# Reading mutations in a minibinder for TrmO

The starting design is a 92-residue helical minibinder that lies against TrmO, a tRNA methyltransferase from Sulfolobaceae, with its C-terminal loop running along the target's surface. All structures and binding effects described here come from computation, not experiment.

Target sequence: MELRPIGVVIGPSEDEVNKNMWKGGVKGIIKIYEEFKEGLLGIENFSHIILVSWLHKITEDQRKILIVKPLRMTNLGFKLNELPALGVFALHSPIRPNPIGITIVKLIERKDNLLYVEGLDLYDGTPILDIKGYYPYDLKDVKIPKWLEKSHRIY

Starting design: GEAERRRRVEAFLDRLEREADALEIDDPEELADWLIDRLNEFKKDADPDEVNAVFAALRRLADTSDAPRFRAGLRYLQSIGGFVAADYYRIR

Predicted complex (target, then binder):
């Protein structure tokens, strides 16, 4: 099985990402390669779109790791022995057998094969595997682990 | 430029290995705690390319370093998901 990128992230700069993460994300451009451009027909009717990305800088050795610790919590002063060991599928860790990212962004404007978006958590050069228009499901009885609620609030 | 970036990365790596060895910490998890704190501090003033260069070197040193405590700490950190490319720190 082989996946082909349909596009790539252009921008944002490192400074823009660092400054604007807490203020609704960063602006950037998703470039769709010419051969796939026709697939964008109707996409601008969505206010938000889902980006499926390839986290191409994850190494082959990292793709073999299935159990990790949530190391971002060390920025809060947690020691490693205070962190749970968790399977990668219970986390949104980039470390996983198939390092894909899922990002929901606001679609500001489409210009031909360029999508101007806001809310990016991806850097310049990140391959895009797929795009879908976002629509919310009405999910009931949603529960997540408490440690994830704390981590989510910090970022 | 790029030459100055390489010098800063090499200087940081040399200092990190010397300081880690000097601590004489035998528990790899405890040394990894110290390593993470030093790496978190380094990241405050480094651009993503510098961070990624340090992480690539540390992944190599986890196999090749002549300092066994340093190597063990790096291997432990690597085994629990350390050294993720800086590009992905903000992924939700």
């Amino acid at each position: 099985m082989e996946l082909r990128p349909i596009g790539v992230v252009i921008g944002p700069s490192e400074d823009e990402v660092n400054k604007n993460m807490w203020k609704g994300g960063v602006k950037g451009i998703i470039k769709i390669y010419e051969e796939f451009k026709e697939g964008l027909l109707g996409i601008e009717n969505f206010s938000h779109i889902i980006l499926v990305s390839w986290l191409h800088k994850i190494t082959e050795d990292q793709r073999k790791i299935l159990i990790v610790k949530p190391l971002r919590m060390t920025n809060l002063g947690f020691k490693l022995n205070e962190l749970p060991a968790l399977g990668v599928f219970a986390l949104h860790s980039p470390i996983r057998p198939n390092p894909i990212g899922i990002t929901i962004v606001k679609l500001i404007e489409r210009k031909d094969n360029l999508l101007y978006v806001e809310g990016l958590d991806l850097y310049d050069g990140t391959p895009i595997l797929d795009i879908k228009g976002y629509y919310p499901y009405d999910l009931k009885d949603v529960k997540i682990p408490k440690w994830l609620e704390k981590s989510h609030r910090i970022y | 430029g790029e030459a100055e970036r390489r010098r800063r990365v090499e200087a940081f790596l040399d200092r990190l290995e010397r300081e880690a060895d000097a601590l004489e910490i035998d528990d790899p998890e405890e040394l990894a705690d110290w390593l993470i704190d030093r790496l978190n501090e380094f990241k405050k003033d480094a651009d993503p390319d510098e961070v990624n260069a340090v992480f690539a070197a540390l992944r190599r040193l986890a196999d090749t370093s002549d300092a066994p405590r340093f190597r063990a700490g790096l291997r432990y950190l690597q085994s629990i998901g350390g050294f993720v490319a800086a590009d992905y720190y903000r992924i939700r």

Binder helix 2 meets the target around Thr74 and Leu80, helix 3 reaches target Glu14, and helix 4 pairs its backbone with target Lys69. In the terminal loop, binder Tyr88 settles among target Leu55, Lys57, Ile58 and Pro94.

Each mutant is compared with the template, the best design up to that point.

## Asp33Ala/Ile80Ser/Asp87Gly

What follows from shortening three interface side chains?

Result: Predicted affinity falls sharply. Binder Ala33 still touches target Leu80 but loses the aspartate's hydrogen bond to that backbone and its contact with Lys79. Binder Ser80 retains the backbone pairing with target Lys69 but gives up isoleucine's packing against Lys69, Leu71 and Leu80. Gly87 forfeits a salt bridge to target Lys57. New hydrogen bonds, including Gly87's to target Asn18 and Tyr123, apparently cannot compensate.

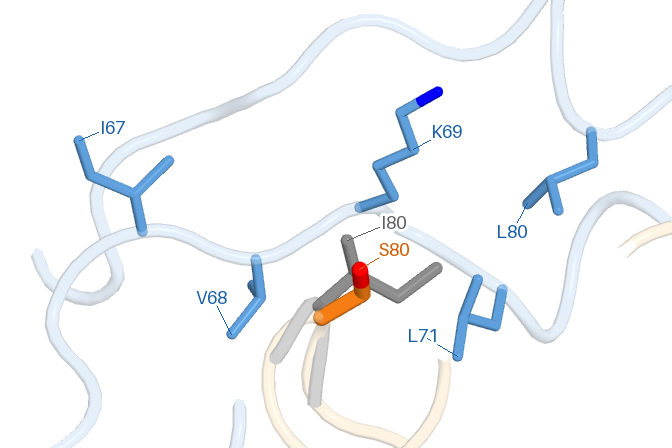
Ile80Ser near target Lys69, Leu71 and Leu80, with the old side chain gray, the new one orange and target residues blue. Dashes in these pictures mark polar contacts in a single prediction; the text counts only contacts that most of the models share.

## Asp33Ser/Ala46Val/Arg59Tyr

How does a small hydroxyl at 33 fare alongside two other mutations?

Result: The mutant is predicted to bind much worse. Like alanine, binder Ser33 touches target Leu80 without the hydrogen bond or the Lys79 contact. Tyr59, in helix 3, meets target Gln62 instead of Thr59, while loop position 46 stays off the interface. Binder Arg92 also loses its backbone hydrogen bonds, so the damage may extend beyond the mutated sites.

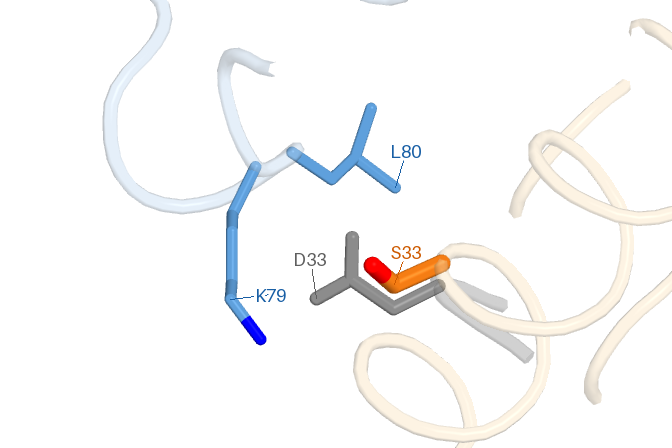
Asp33Ser beside target Lys79 and Leu80.

## Ala32Val/Asp33Asn/Val84Leu

What if an acid becomes an amide and two nonpolar residues grow?

Result: By the model, this mutant is far less likely to bind, and it has no reliable placement. In the template, binder Ala32 grazes target Leu80 and Val84 rests against target Pro94 and Ile95. Crowding there, or losing Asp33's charge near target Lys79, could be responsible.

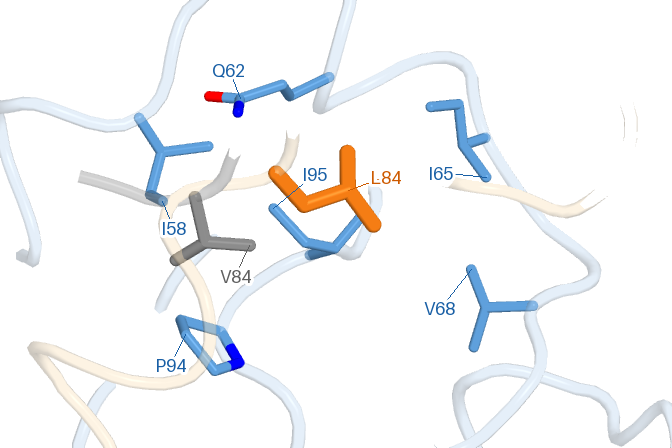
Val84Leu among target residues including Pro94 and Ile95.

## Asp33Phe/Asp87Met/Tyr88Trp

How does the interface respond to bulkier, greasier side chains?

Result: These mutations are predicted to impair binding severely, leaving the binder's position uncertain. Both binder aspartates lay beside target lysines, and their replacements offer no complementary charge. Tryptophan may also fit poorly where binder Tyr88 hydrogen-bonds to the backbone of target His56 and Lys57.

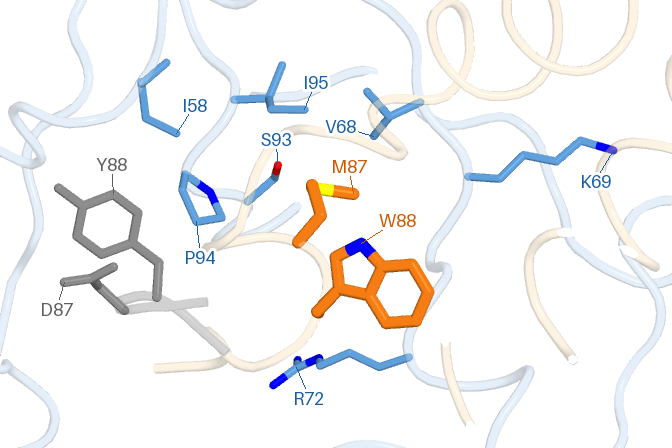
Tyr88Trp and Asp87Met, overlaid on the template's pose, near target Ile58, Pro94 and Ile95.

## Glu29Val/Leu77Val

What does valine do in helices 2 and 4?

Result: The pair is predicted to destabilize the complex. Binder Glu29 formed a salt bridge with target Lys69 and lay against Leu80 and Asn81, whereas short, uncharged Val29 only brushes Leu80. Val77 loses a marginal contact with target Leu71. The missing salt bridge is a plausible cause, though it is not tested alone.

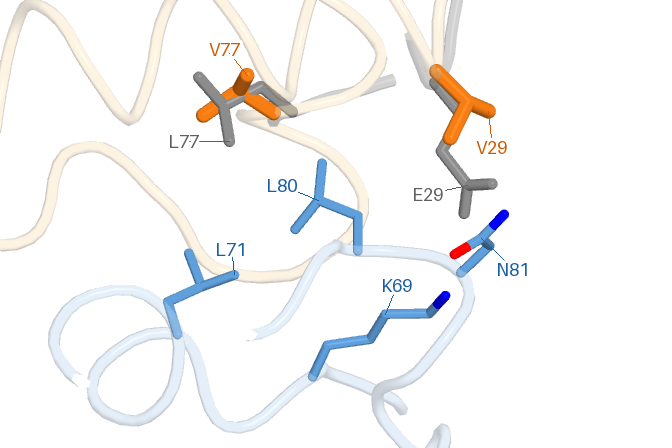
Glu29Val and Leu77Val with target Lys69, Leu71, Leu80 and Asn81.

## Glu29Leu/Ile80Asp/Ala85Glu

What happens when one acid is removed and two are added elsewhere?

Result: Predicted affinity drops steeply, and no trustworthy arrangement emerges. Binder Leu29 cannot form the salt bridge to target Lys69, and Asp80 brings charge to a site that held isoleucine against target Leu71 and Leu80. Any attraction between Glu85 and target Lys57, which alanine touched, appears insufficient.

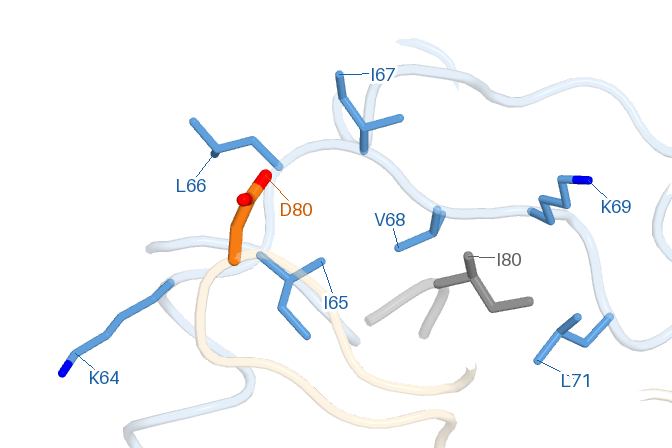
Ile80Asp, superposed on the template's pose, near target Val68, Lys69 and Leu71.

## Asp37Gln/Gln78Lys/Arg92Lys

What comes of exchanging polar residues in two helices and at the C-terminus?

Result: Predicted affinity is essentially unchanged, so the template stays. Binder Lys78 gains a salt bridge to target Asp61. Lys92 keeps a backbone hydrogen bond to target His92 but loses the one to Asp121, and Gln37 gives up a faint contact with target Lys79. Gains and losses may cancel.

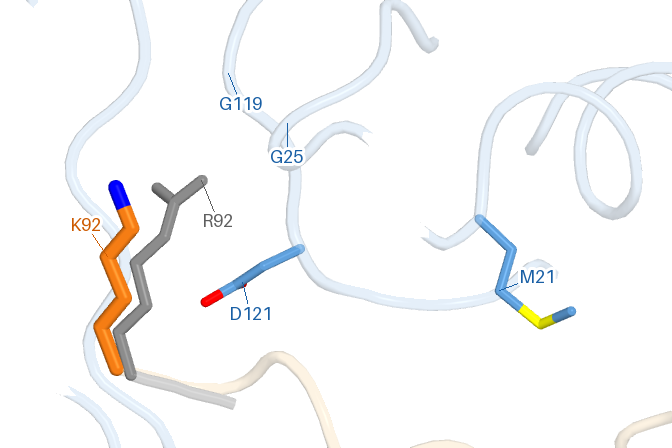
Arg92Lys near target Met21, Gly25, Gly119 and Asp121.

## Asn40His/Asn52Ala/Arg59Lys

How do a ring at 40 and two helix 3 mutations affect the complex?

Result: This mutant is predicted to bind far worse, with no dependable docking. Binder Asn40 hydrogen-bonded to target Thr74 and Asn75, a geometry that histidine's rigid ring may not reproduce. Asn52 only skimmed target Lys57, and Arg59 leaned on target Thr59. Their shares of the loss cannot be separated.

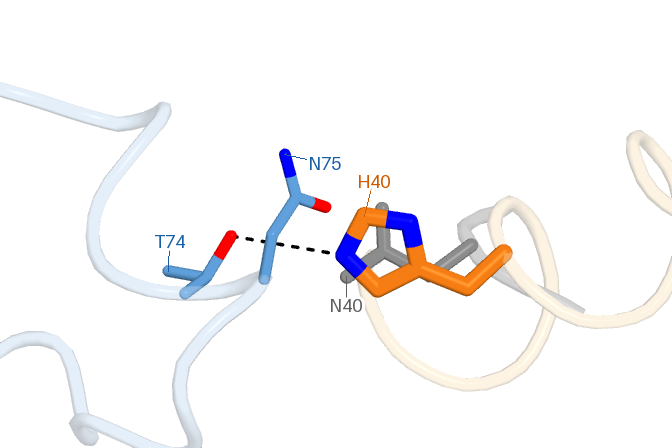
Asn40His beside target Thr74 and Asn75.

## Asn40Lys/Pro48Lys/Arg90Met

What do two lysines and a loop methionine bring?

Result: The combination is predicted to improve binding and becomes the template. Binder Lys40 hydrogen-bonds to both the side chain and backbone of target Thr74, and lies against Thr74 and Asn75. Lys48 keeps proline's contacts with target Glu14 and Tyr123 and adds a backbone hydrogen bond to Glu14, despite the like charge of nearby Lys57. Met90 lies against target Asp121 and Tyr123, whereas arginine touched Met21. Any of the three could contribute.

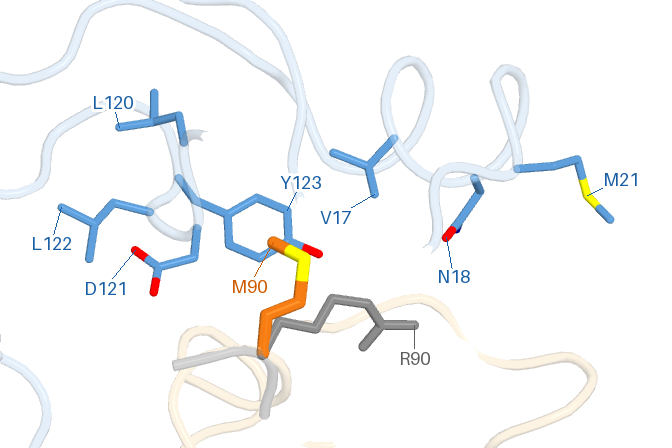
Arg90Met among target residues including Met21, Asp121 and Tyr123.

## Gly82Lys/Phe83Asp

What is the effect of charges at the start of the terminal loop?

Result: They are predicted to destabilize the complex greatly, and its geometry becomes unreliable. Binder Gly82 lightly touched target Gln62 and Leu71, and Phe83 hydrogen-bonded to Gln62 through its backbone. These contacts explain little, though the loop may need glycine's flexibility or phenylalanine's bulk to hold its shape.

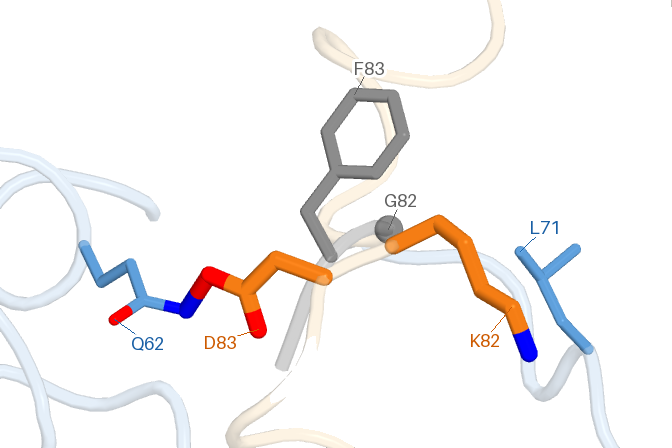
Gly82Lys and Phe83Asp near target Gln62 and Leu71.

## Lys48Asp/Tyr88Asn/Ile91Val

What follows a charge reversal combined with two smaller loop residues?

Result: A large fall in affinity is predicted. Binder Asp48 hydrogen-bonds to target Asn18 and Tyr123 but, along with binder Asp49, sits near the like-charged target Glu14. Asn88 merely grazes target Pro94, losing tyrosine's hydrogen bonds and broad packing. Val91 loses isoleucine's contacts with target Leu55 and Leu122. Repulsion and unfilled space probably both matter.

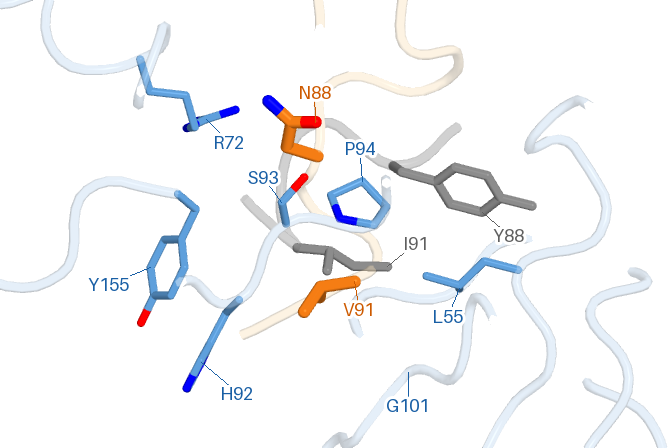
Tyr88Asn and Ile91Val with target residues including Leu55, Pro94 and Tyr155.

## Arg59Gly/Ile91Leu

How do a helix glycine and an isomer swap play out?

Result: The model makes this mutant much less likely to bind and cannot place it with confidence. Binder Arg59 has only glancing contact with target Thr59 and Gln62 in this template, but glycine could loosen helix 3. Leucine branches differently from Ile91 and may fit less well against target Leu55 and Leu122.

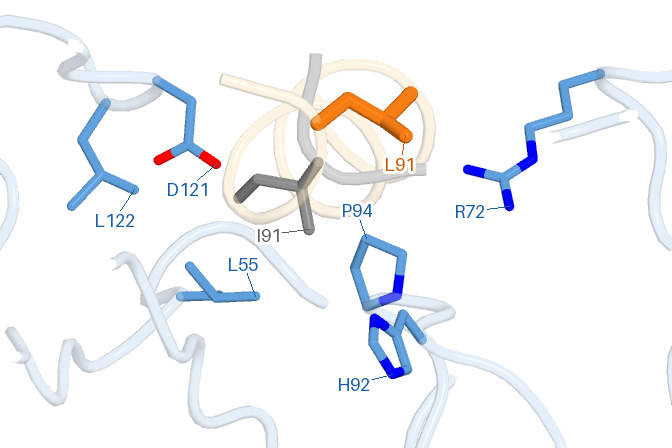
Ile91Leu, laid over the template's pose, near target Leu55 and Leu122.

## Glu29Gln/Ser79Met

What if position 29 keeps its shape without its charge, while 79 grows?

Result: The mutations are predicted to impair binding heavily, with no settled binding mode. Binder Gln29 cannot make the salt bridge to target Lys69, a loss shared with valine and leucine. Met79 might also crowd target Ile65 and Ile67, which serine just reached.

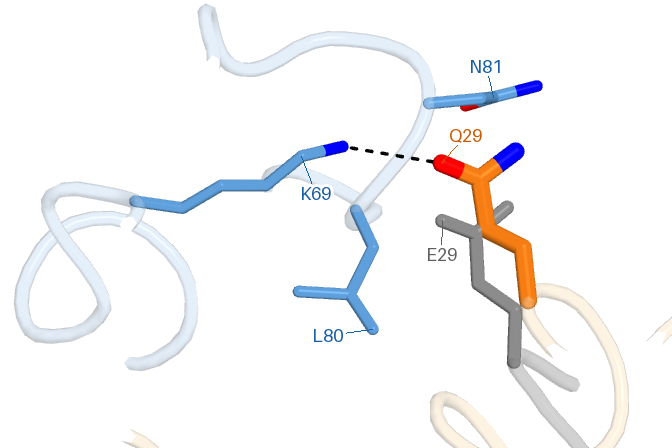
Glu29Gln beside target Lys69, Leu80 and Asn81.

## Asp37Glu/Ile80Phe

How do a longer acid and an aromatic ring in helix 4 fare?

Result: Predicted affinity falls a long way, and the binder's placement is unresolved. Binder Asp37 made only slight contact with target Lys79, so suspicion falls on Phe80, whose ring may disturb the backbone pairing with target Lys69. With serine and aspartate also in poorer mutants, this site may prefer a medium-sized aliphatic residue.

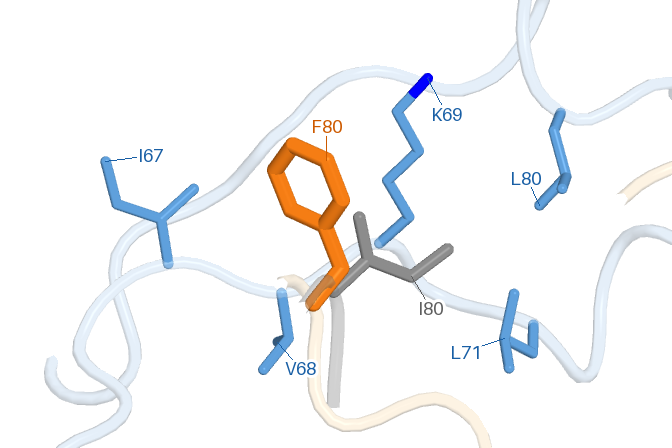
Ile80Phe near target Lys69, Leu71 and Leu80.

## Lys48Arg/Tyr89Phe

What do a different basic residue and one less hydroxyl change?

Result: The mutant is predicted to bind better and becomes the template. Binder Arg48 forms a salt bridge with target Glu14 that lysine did not, while staying against Tyr123 and near Lys57. Phe89 gains a backbone hydrogen bond to target Arg72, where tyrosine had no lasting contact, perhaps through a shift of the loop. Neither mutation is tested alone.

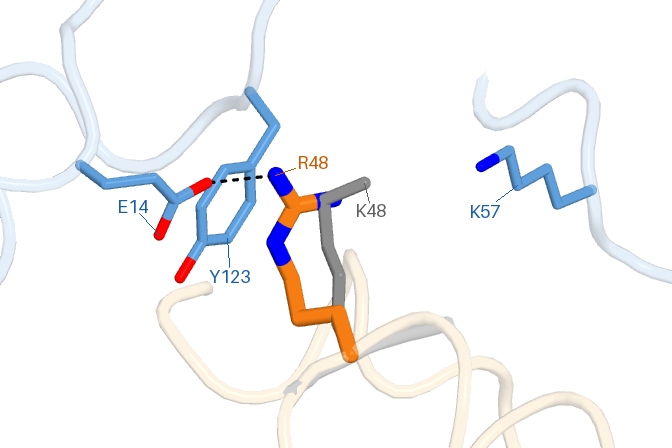
Lys48Arg with target Glu14, Lys57 and Tyr123.

## The resulting design

The best design carries Asn40Lys/Pro48Arg/Tyr89Phe/Arg90Met. It is predicted to bind better than the starting design, with a confidently modelled interface in which binder Met90 touches target Val17, Met21, Asp121, Leu122 and Tyr123.

Final sequence: GEAERRRRVEAFLDRLEREADALEIDDPEELADWLIDRLKEFKKDADRDEVNAVFAALRRLADTSDAPRFRAGLRYLQSIGGFVAADYFMIR

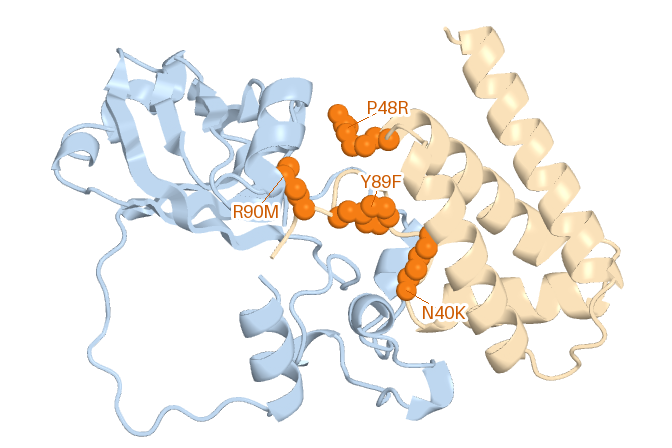
The final complex, with the target pale blue, the binder pale orange and side chains that differ from the start as orange spheres.

## What this target wants

Because mutations come in groups, preferences at single positions are inferences. The predictions favor complementary charges: binder Glu29, Asp33 and Asp87 by target Lys69, Lys79 and Lys57, respectively, and Arg48 facing target Glu14. At binder position 40, they favor a flexible hydrogen-bond donor such as lysine, reaching target Thr74 and Asn75.

They also favor well-fitted nonpolar side chains: binder Ile36 and Ile80 against target Leu80, Val84 against Pro94 and Ile95, Met90 by Tyr123, and Ile91 against Leu55 and Leu122. Binder Tyr88 supplies both an aromatic surface and hydrogen bonds to the target's backbone, and Phe89 is compatible with a backbone link to target Arg72.

The predictions argue against neutralizing the acids at binder positions 29, 33 and 87, placing an acid opposite target Glu14, charging binder positions 82 and 83, or changing the size or branching of binder residues 80, 84, 88 and 91.